# Mutating a minibinder against a Saprospiraceae sugar transporter

The target is a sugar transporter from a Saprospiraceae bacterium, possibly a single domain of it: MSKILIFCFASVLSFFSNAQNNAPLDPVKWFYVAQKTADGEYNLLITANIEKKWNIYSQYLPSNDGPVATTFSFEKDNIAELVGKTTEDGHKKEGFDEMFGMNVVKFTDKVVFTQKVKVKKGTKSIKGVVNYMCCDSEMCLPPKDVSFEILL

The starting binder is: EKKKIDSIEYDDGDIQWSAVQQGKIVKAIMLADDIDSKEEFKKLAREKFEEIAKEYNLKLVKEKIKGIKKKFYQAFYKYKVQ

Backbone model:
């Protein structure tokens, strides 16, 4: 069963298994790039492209009582330092969310998460996982993990 | 410090769920199609998430069951870590 098409299985990317009554939606596409800023220093840019009508949530919500916040876990083997927190730049909506009965911070359309890192000598890539929950006006999909490897 | 408890799985393509821990709160979400009634879905969701609640010593705080469309339901469960 293949719910995650991140690796873009060539002949199957546009063709989900048709045996399921309601093929799982995949409304968020993730893209990754590293920008070198100095010797051994990079900004890791992690982009979510979000389908119309869907949103994901900020890493920095006012409380943990509401929706599942977006989180990043970076494998530390190749990282000397995570510099500062992961920043967010995107199409932001703030306000009261009726589904969760609280004020939230969410992103639609596109958001770029940026984490500055200092890497160990000889590092070729940075691996990690993003966990996120996406919702539209009617429903939320269960939180998902998306594994990534960012080439330096 | 966020801790993942479990992952999303599709058993037969009709049911998916996952649970995530953030601090002392655990959130579990299930989405299920081809379920004949809301009460049948509620029993399914409770059965699945009761296993998690026992394993991680969780106390149910909130249960929200929603019909998305005919035979298609969502559960959102919130637990407190004991």
């Amino acid at each position: 069963m293949s719910k995650i098409l991140i690796f873009c299985f060539a002949s199957v990317l546009s063709f989900f298994s048709n045996a399921q009554n309601n093929a799982p939606l995949d409304p968020v596409k993730w893209f990754y790039v590293a920008q070198k800023t100095a010797d051994g220093e990079y900004n890791l840019l992690i982009t979510a492209n979000i389908e119309k009508k869907w949103n994901i949530y900020s890493q920095y919500l006012p409380s943990n009582d509401g929706p599942v916040a977006t989180t990043f876990s970076f494998e530390k083997d190749n990282i000397a330092e995570l510099v500062g927190k992961t920043t967010e730049d995107g199409h932001k909506k703030e306000g009261f969310d009726e589904m969760f009965g609280m004020n939230v911070v969410k992103f639609t359309d596109k958001v770029v998460f940026t984490q500055k890192v200092k890497v160990k000598k000889g590092t070729k890539s940075i691996k990690g996982v993003v966990n996120y929950m996406c919702c539209d006006s009617e429903m939320c999909l269960p939180p998902k993990d998306v594994s990534f490897e960012i080439l330096l | 410090e966020k801790k993942k408890i479990d992952s999303i799985e599709y058993d037969d393509g009709d049911i998916q769920w996952s649970a995530v821990q953030q601090g002392k709160i655990v959130k579990a979400i299930m989405l299920a199609d081809d379920i004949d009634s809301k009460e049948e879905f509620k029993k399914l969701a409770r059965e699945k998430f009761e296993e998690i609640a026992k394993e991680y010593n969780l106390k149910l705080v909130k249960e929200k069951i929603k019909g998305i469309k005919k035979k298609f339901y969502q559960a959102f469960y919130k637990y407190k870590v004991q």

Nothing here is measured: every structure and every effect on binding is a computed prediction.

## Mutant 1

Q: If Lys2→Thr, Phe76→Arg and Lys78→Asn are the binder's only changes, does predicted binding stay the same?

A: No, it increases. On the binder's fourth strand, Arg76 keeps phenylalanine's packing against target Phe100 and adds a hydrogen bond to the target's Met99 backbone, which binder Lys64 releases. Nearby, Asn78 bonds to the backbone of target Asp65, which lysine only grazed. Loop position 2 has no lasting contact either way. The new bonds plausibly help, and all three mutations enter the parent sequence.

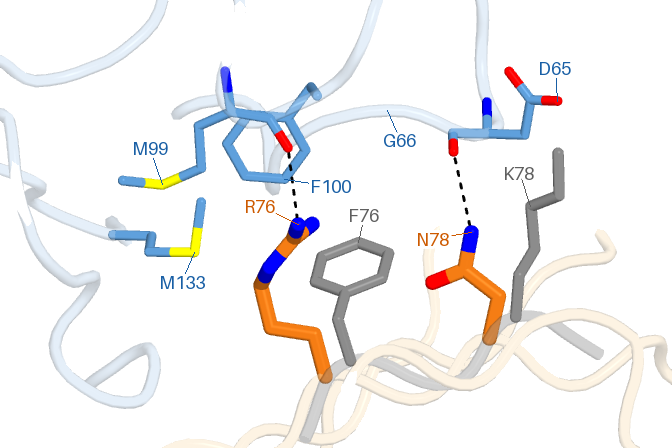
Phe76→Arg and Lys78→Asn near target Asp65, Met99 and Phe100, with old side chains gray, new ones orange and target residues blue. Each close-up shows one of several predicted models, with close polar atoms joined by dashes; the description keeps to bonds found in a majority of the models.

## Mutant 2

Q: What is the predicted verdict on Glu9→Asp with Trp17→Arg: tighter, looser or the same?

A: Tighter. Loop residue Glu9 touched target Lys144 and the Asp145 backbone, but held its negative charge near Asp145's own. The shorter aspartate gives up these contacts, perhaps easing repulsion. First-strand position 17 only brushes target Pro142, before and after. Meanwhile, binder Thr2 now hydrogen-bonds to target Thr71 and rests against it and Asn131. Both mutations join the parent sequence.

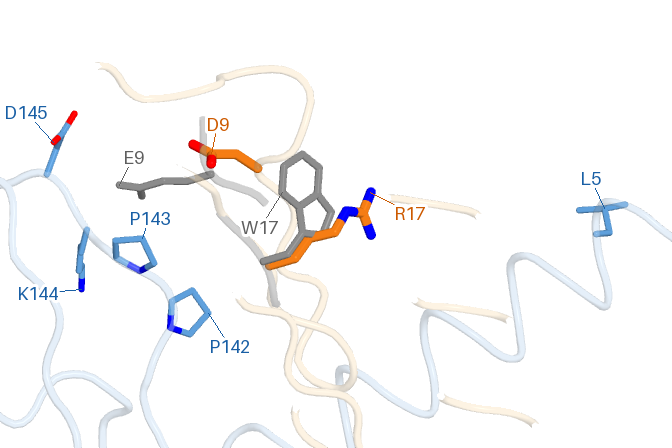
Glu9→Asp and Trp17→Arg near target Pro142, Lys144 and Asp145.

## Mutant 3

Q: Are Lys27→Tyr and Asn78→Tyr a step backward for this binder?

A: Yes, predicted binding worsens greatly. Second-strand Lys27 bonds to the backbone of target Asn64 and Pro67 and leans on Val68; tyrosine engages that loop even more widely. Tyr78 trades the bond to target Asp65 for contact with target Phe100, which binder Arg76 loses. That exchange may be costly, but the contacts do not explain so large a drop. The parent sequence stays.

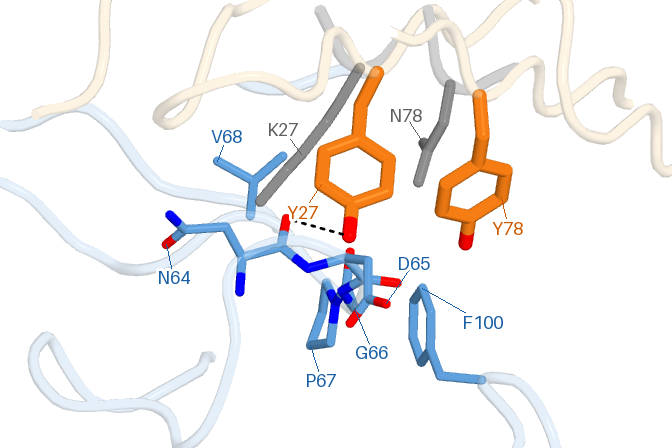
Lys27→Tyr and Asn78→Tyr beside the target's Asn64–Val68 loop and Phe100.

## Mutant 4

Q: Do the loop mutations Thr2→Met, Gly13→Ile and Asp14→Ser help or hurt the predicted interaction?

A: They hurt badly and are dropped. Methionine lacks threonine's hydroxyl, loses the bond to target Thr71 and only skims target Asn131, and the binder shifts. Positions 13 and 14 have no steady contact before or after, though replacing a flexible glycine could strain the loop.

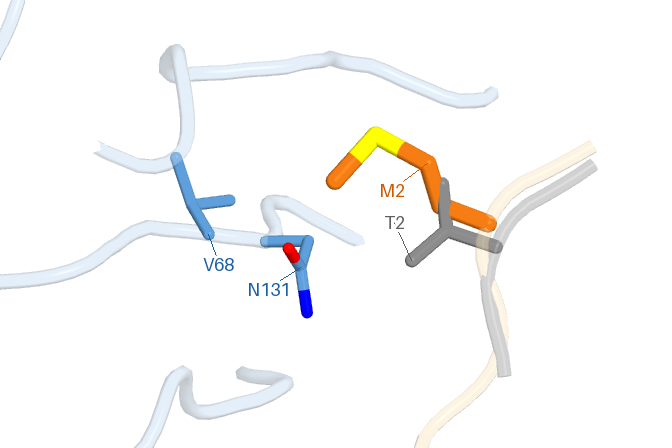
Thr2→Met near target Val68 and Asn131, with the parent binder overlaid on the mutant's pose.

## Mutant 5

Q: With Gly13→Lys, Arg17→Lys and Ile29→Glu, is binding expected to hold steady?

A: No, it falls steeply, and no reliable binding mode emerges. In the parent sequence, which stays, positions 13 and 17 scarcely engage the target, while second-strand Ile29 nestles against target Met133, Leu141, Pro142 and Pro143. Burying a carboxylate on that hydrophobic patch is the likeliest problem.

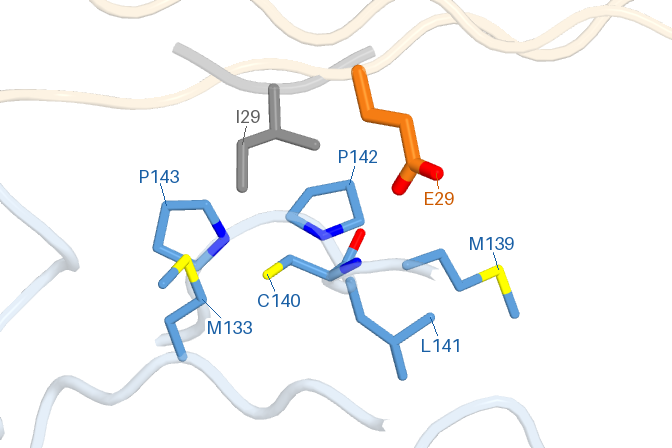
Ile29→Glu, overlaid on the parent's pose, by target Met133 and Leu141–Pro143.

## Mutant 6

Q: Tighter, looser or unchanged: what is predicted for Gln16→Tyr with Lys66→Met?

A: Looser, so neither is kept. First-strand Tyr16 settles on target Pro142, which glutamine hardly reached. Third-strand Met66 touches target Met99 but gives up lysine's salt bridge and backbone hydrogen bond with target Glu138. The added packing seems a poor return for that charge pair.

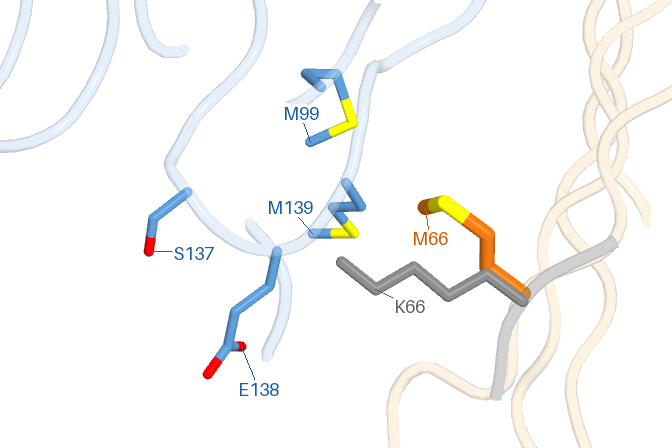
Lys66→Met near target Met99 and Glu138.

## Mutant 7

Q: Do Gly13→Tyr and Val20→His set the binder back?

A: Yes, predicted binding is far weaker, and both are discarded. Tyr13 finds no stable partner. First-strand Val20 lies against target Val68 and Pro143; histidine keeps Pro143 and bonds to target Asn131, but leaves Val68. Binder Ser18 also loses its bond to the target's Pro143 backbone, suggesting that a larger side chain unsettles this strand.

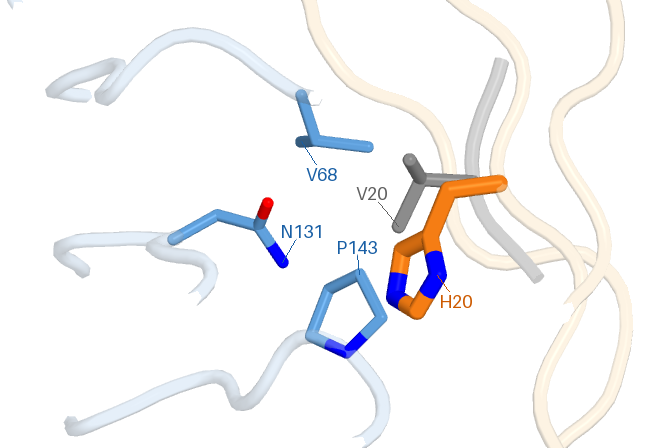
Val20→His among target Val68, Asn131 and Pro143.

## Mutant 8

Q: Are Lys27→Ser, Leu31→His and Arg76→Glu expected to help or hurt?

A: They hurt severely, so the parent sequence stands. The binder docks differently. Ser27 leaves the target's Asn64 loop for Leu141 and Pro142, the residues second-strand Leu31 had covered, and His31 holds nothing steadily. Glu76 moves from target Met99 and Phe100 to Met139 and Leu141. With several anchors changed together, the blame cannot be divided.

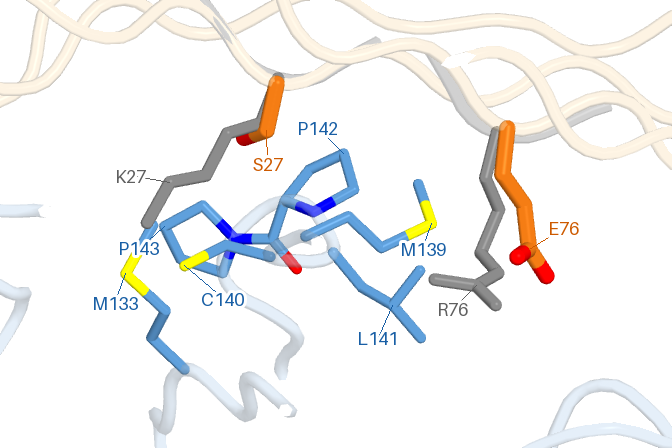
Lys27→Ser and Arg76→Glu near target Met139, Leu141 and Pro142, with the parent binder overlaid on the mutant's pose.

## Mutant 9

Q: If only Gln22→Trp, Ile29→Thr and Leu31→Tyr differ from the parent sequence, is predicted binding unchanged?

A: No, it drops sharply, leaving no trustworthy complex, and the mutant is set aside. First-strand Gln22 had touched target Val68 and bonded to the Ala69 backbone, which a bulky indole may not manage. Threonine and tyrosine also bring hydroxyls to where aliphatic side chains covered target Leu141 and Pro142.

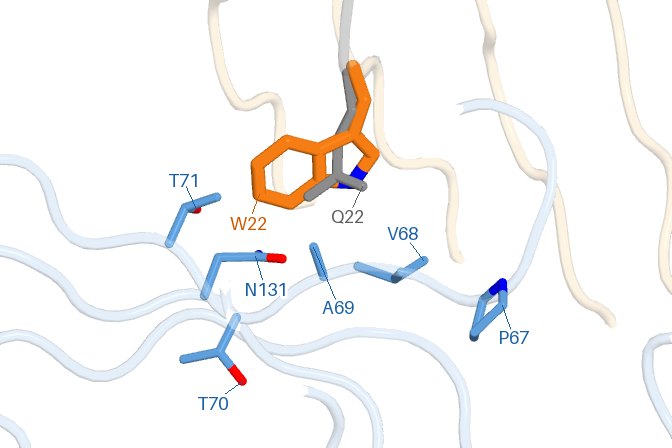
Gln22→Trp, overlaid on the parent's pose, near target Val68 and Ala69.

## Mutant 10

Q: What is the computed verdict on Lys4→Leu with Ile29→Lys?

A: Much looser, with no dependable placement on the target; neither carries forward. Leucine removes a positive loop residue lying against target Asp145. Lysine puts a charge on the hydrophobic patch around target Met133, which apparently welcomes a positive charge no more than a negative one.

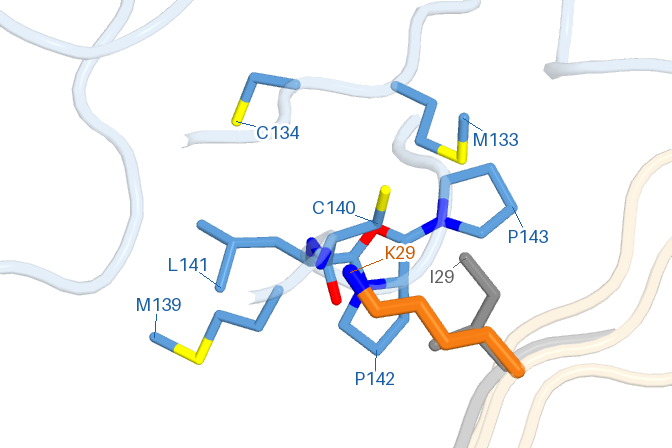
Ile29→Lys, overlaid on the parent's pose, by target Met133 and Leu141–Pro143.

## Mutant 11

Q: Are Asp14→Asn, Ile29→Phe and Arg76→Leu a step backward?

A: Yes, a large one in the prediction, which yields no convincing pose. Asp14 had no steady contact to lose. Leucine cannot make arginine's bond to target Met99, and phenylalanine, though hydrophobic, may be the wrong shape for isoleucine's place against target Leu141 and Pro142. The parent sequence remains.

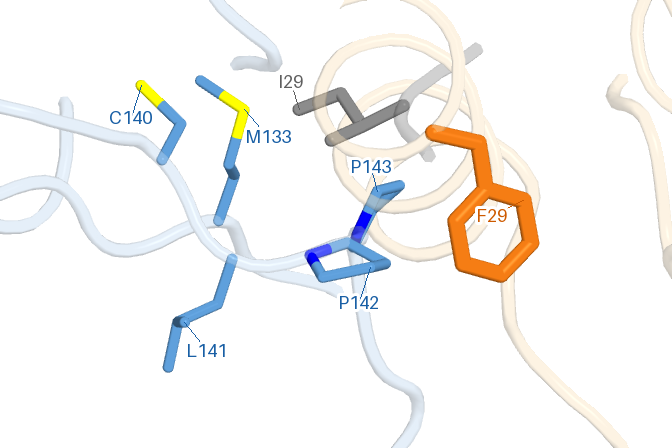
Ile29→Phe, overlaid on the parent's pose, by target Met133 and Leu141–Pro143.

## Mutant 12

Q: Does restoring the starting residues with Thr2→Lys, Arg76→Phe and Asn78→Lys help or hurt?

A: It hurts predicted binding greatly and is rejected. The binder shifts, and Lys2 loses threonine's hold on target Thr71 and Asn131. Phe76 still meets target Phe100, and Lys78 forms a salt bridge with target Asp65, but neither keeps its predecessor's hydrogen bond to the target backbone.

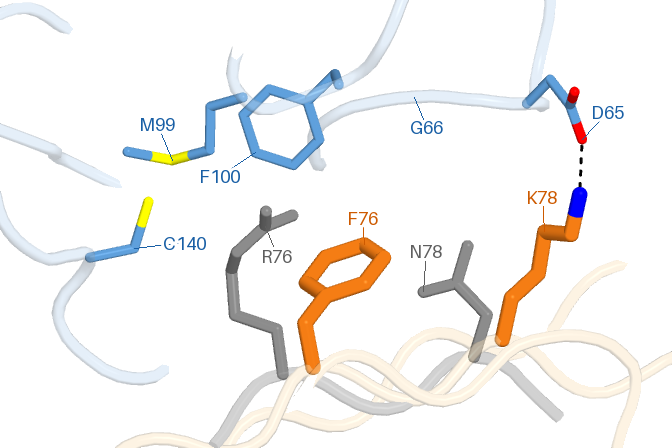
Arg76→Phe and Asn78→Lys near target Asp65, Met99 and Phe100.

## Mutant 13

Q: Does predicted binding remain the same after Ile29→Phe, Leu31→Ala and Lys66→Val?

A: No, it decreases greatly, and the parent sequence stays. In a displaced pose, Phe29 touches target Val68, Met133 and Pro143 but leaves Leu141 and Pro142, which Ala31 seems too short to reach. Val66 only grazes target Glu138, without lysine's salt bridge. Hydrophobic character alone apparently cannot replace fit.

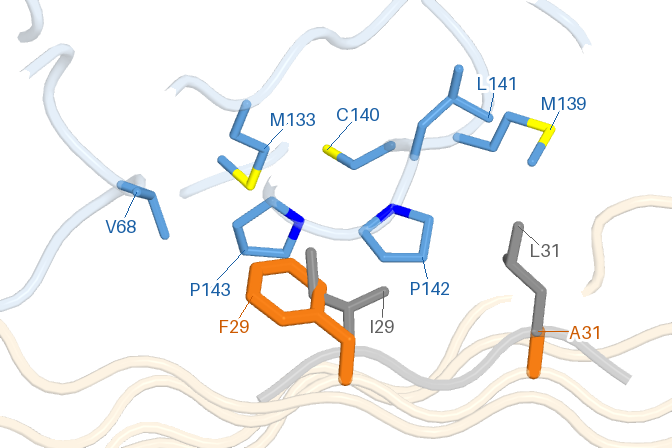
Ile29→Phe and Leu31→Ala near target Val68, Met133 and Leu141–Pro143.

## Mutant 14

Q: Is the binder predicted to be tighter, looser or the same with Gly13→Tyr and Lys27→Thr?

A: Looser, so both are left behind. Tyr13 again has no lasting contact. Thr27 keeps target Val68 but loses lysine's bonds to the target's Asn64 and Pro67 backbone, probably for lack of reach. Binder Asn78 also lets go of target Asp65 in the same loop.

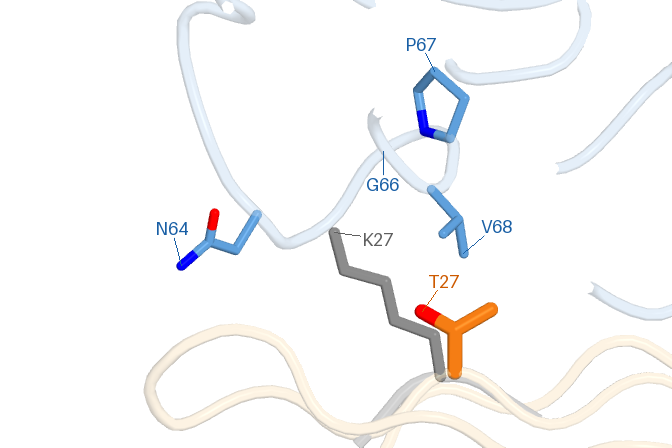
Lys27→Thr near target Asn64, Pro67 and Val68.

## Mutant 15

Q: Do Ile29→Phe and Arg76→Phe move the design backward?

A: Yes, predicted binding worsens greatly, and neither is kept. The binder shifts, and Phe29 again gains target Val68 while losing Leu141 and Pro142. Phe76 lies against target Met99, Phe100 and Cys140 without arginine's hydrogen bond. Binder Lys66 also loses its salt bridge to target Glu138, so the rings may be prying neighbors out of place.

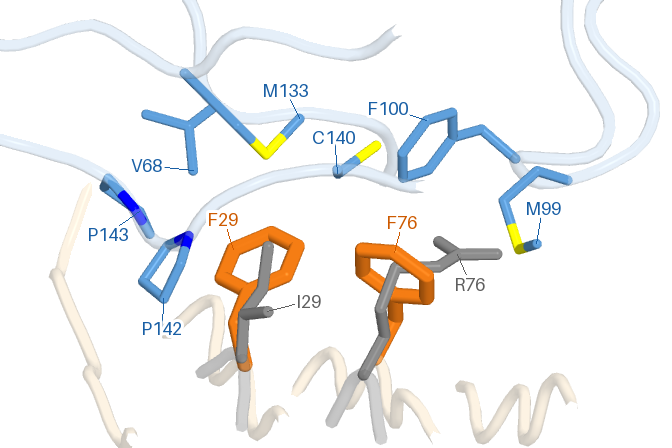
Ile29→Phe and Arg76→Phe near target Val68, Phe100, Met133 and Pro143.

## Mutant 16

Q: Do Arg17→Pro, Val20→Leu and Gln74→Leu help or hurt the modelled interaction?

A: They hurt badly, no credible pose is found, and the parent sequence holds. Proline can disrupt the first strand, and leucine may crowd valine's place by target Val68 and Pro143. Fourth-strand Gln74 lay against target Met139 and bonded to the Cys140 backbone, a bond leucine's side chain cannot make. Any of these could be responsible.

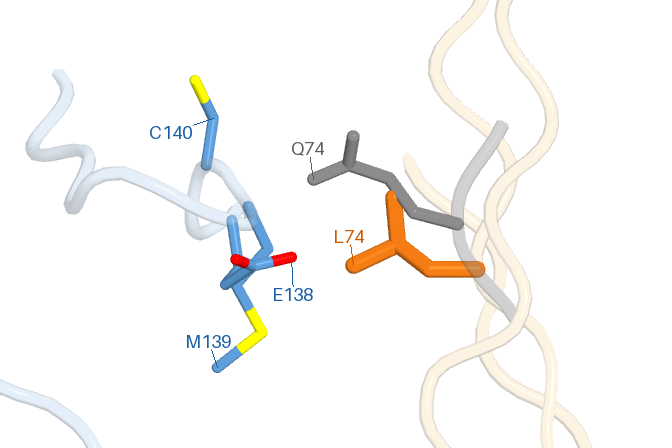
Gln74→Leu, overlaid on the parent's pose, near target Met139 and Cys140.

## Mutant 17

Q: If Arg76→Phe and Asn78→Lys are the only differences from the parent sequence, is predicted binding the same?

A: No, it decreases, and they are not adopted. Contact with target Phe100 survives and Lys78 pairs with target Asp65, but the bonds to the Met99 and Asp65 backbone disappear. Mutant 12 differs only by also carrying Thr2→Lys and fares worse still, suggesting that Thr2 makes its own contribution.

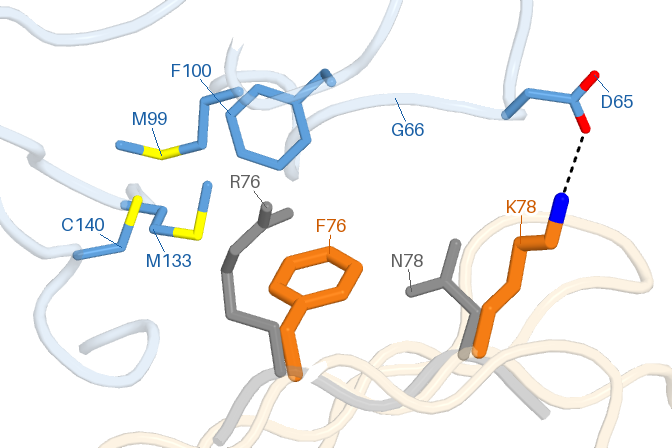
Arg76→Phe and Asn78→Lys beside target Asp65, Met99 and Phe100.

## What the predictions favor

The best design is mutant 2, carrying Lys2→Thr, Glu9→Asp, Trp17→Arg, Phe76→Arg and Lys78→Asn. It is confidently placed and predicted to bind far better than the starting binder: ETKKIDSIDYDDGDIQRSAVQQGKIVKAIMLADDIDSKEEFKKLAREKFEEIAKEYNLKLVKEKIKGIKKKFYQARYNYKVQ

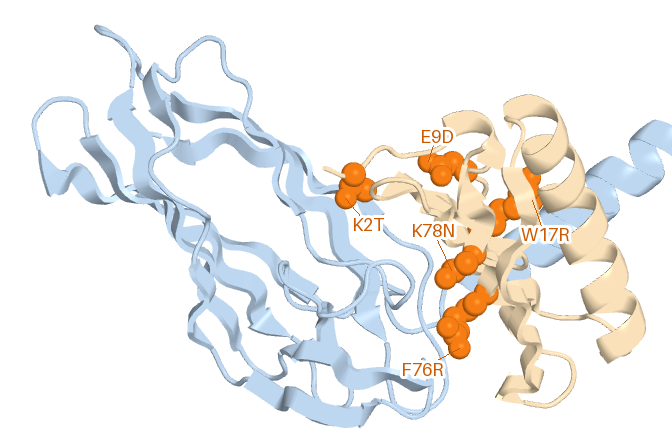
The final complex, with the target pale blue, the binder pale orange and side chains that differ from the start as orange spheres.

Since mutations always come in groups, most single-position preferences are inferences. At the center, the predictions favor closely fitting aliphatic side chains: binder Ile29 and Leu31 over the target's Met133 and Leu141–Pro143 patch, and a small Val20 against target Val68 and Pro143. Binder Ile68 and Phe72 cover target Met139, though neither is varied.

Around that center, they favor polar side chains that reach the target's backbone: Ser18 to Pro143, Gln22 to Ala69, Lys27 to Asn64 and Pro67, Gln74 to Cys140, Arg76 to Met99 and Asn78 to Asp65. Binder Thr2 offers a hydroxyl to target Thr71, and binder Lys66 a positive charge to target Glu138.

They disfavor charged, polar or aromatic replacements for binder Ile29, extra bulk at position 20, an acidic side chain close to target Asp145, and trading the surrounding hydrogen bonds for more hydrophobic contact.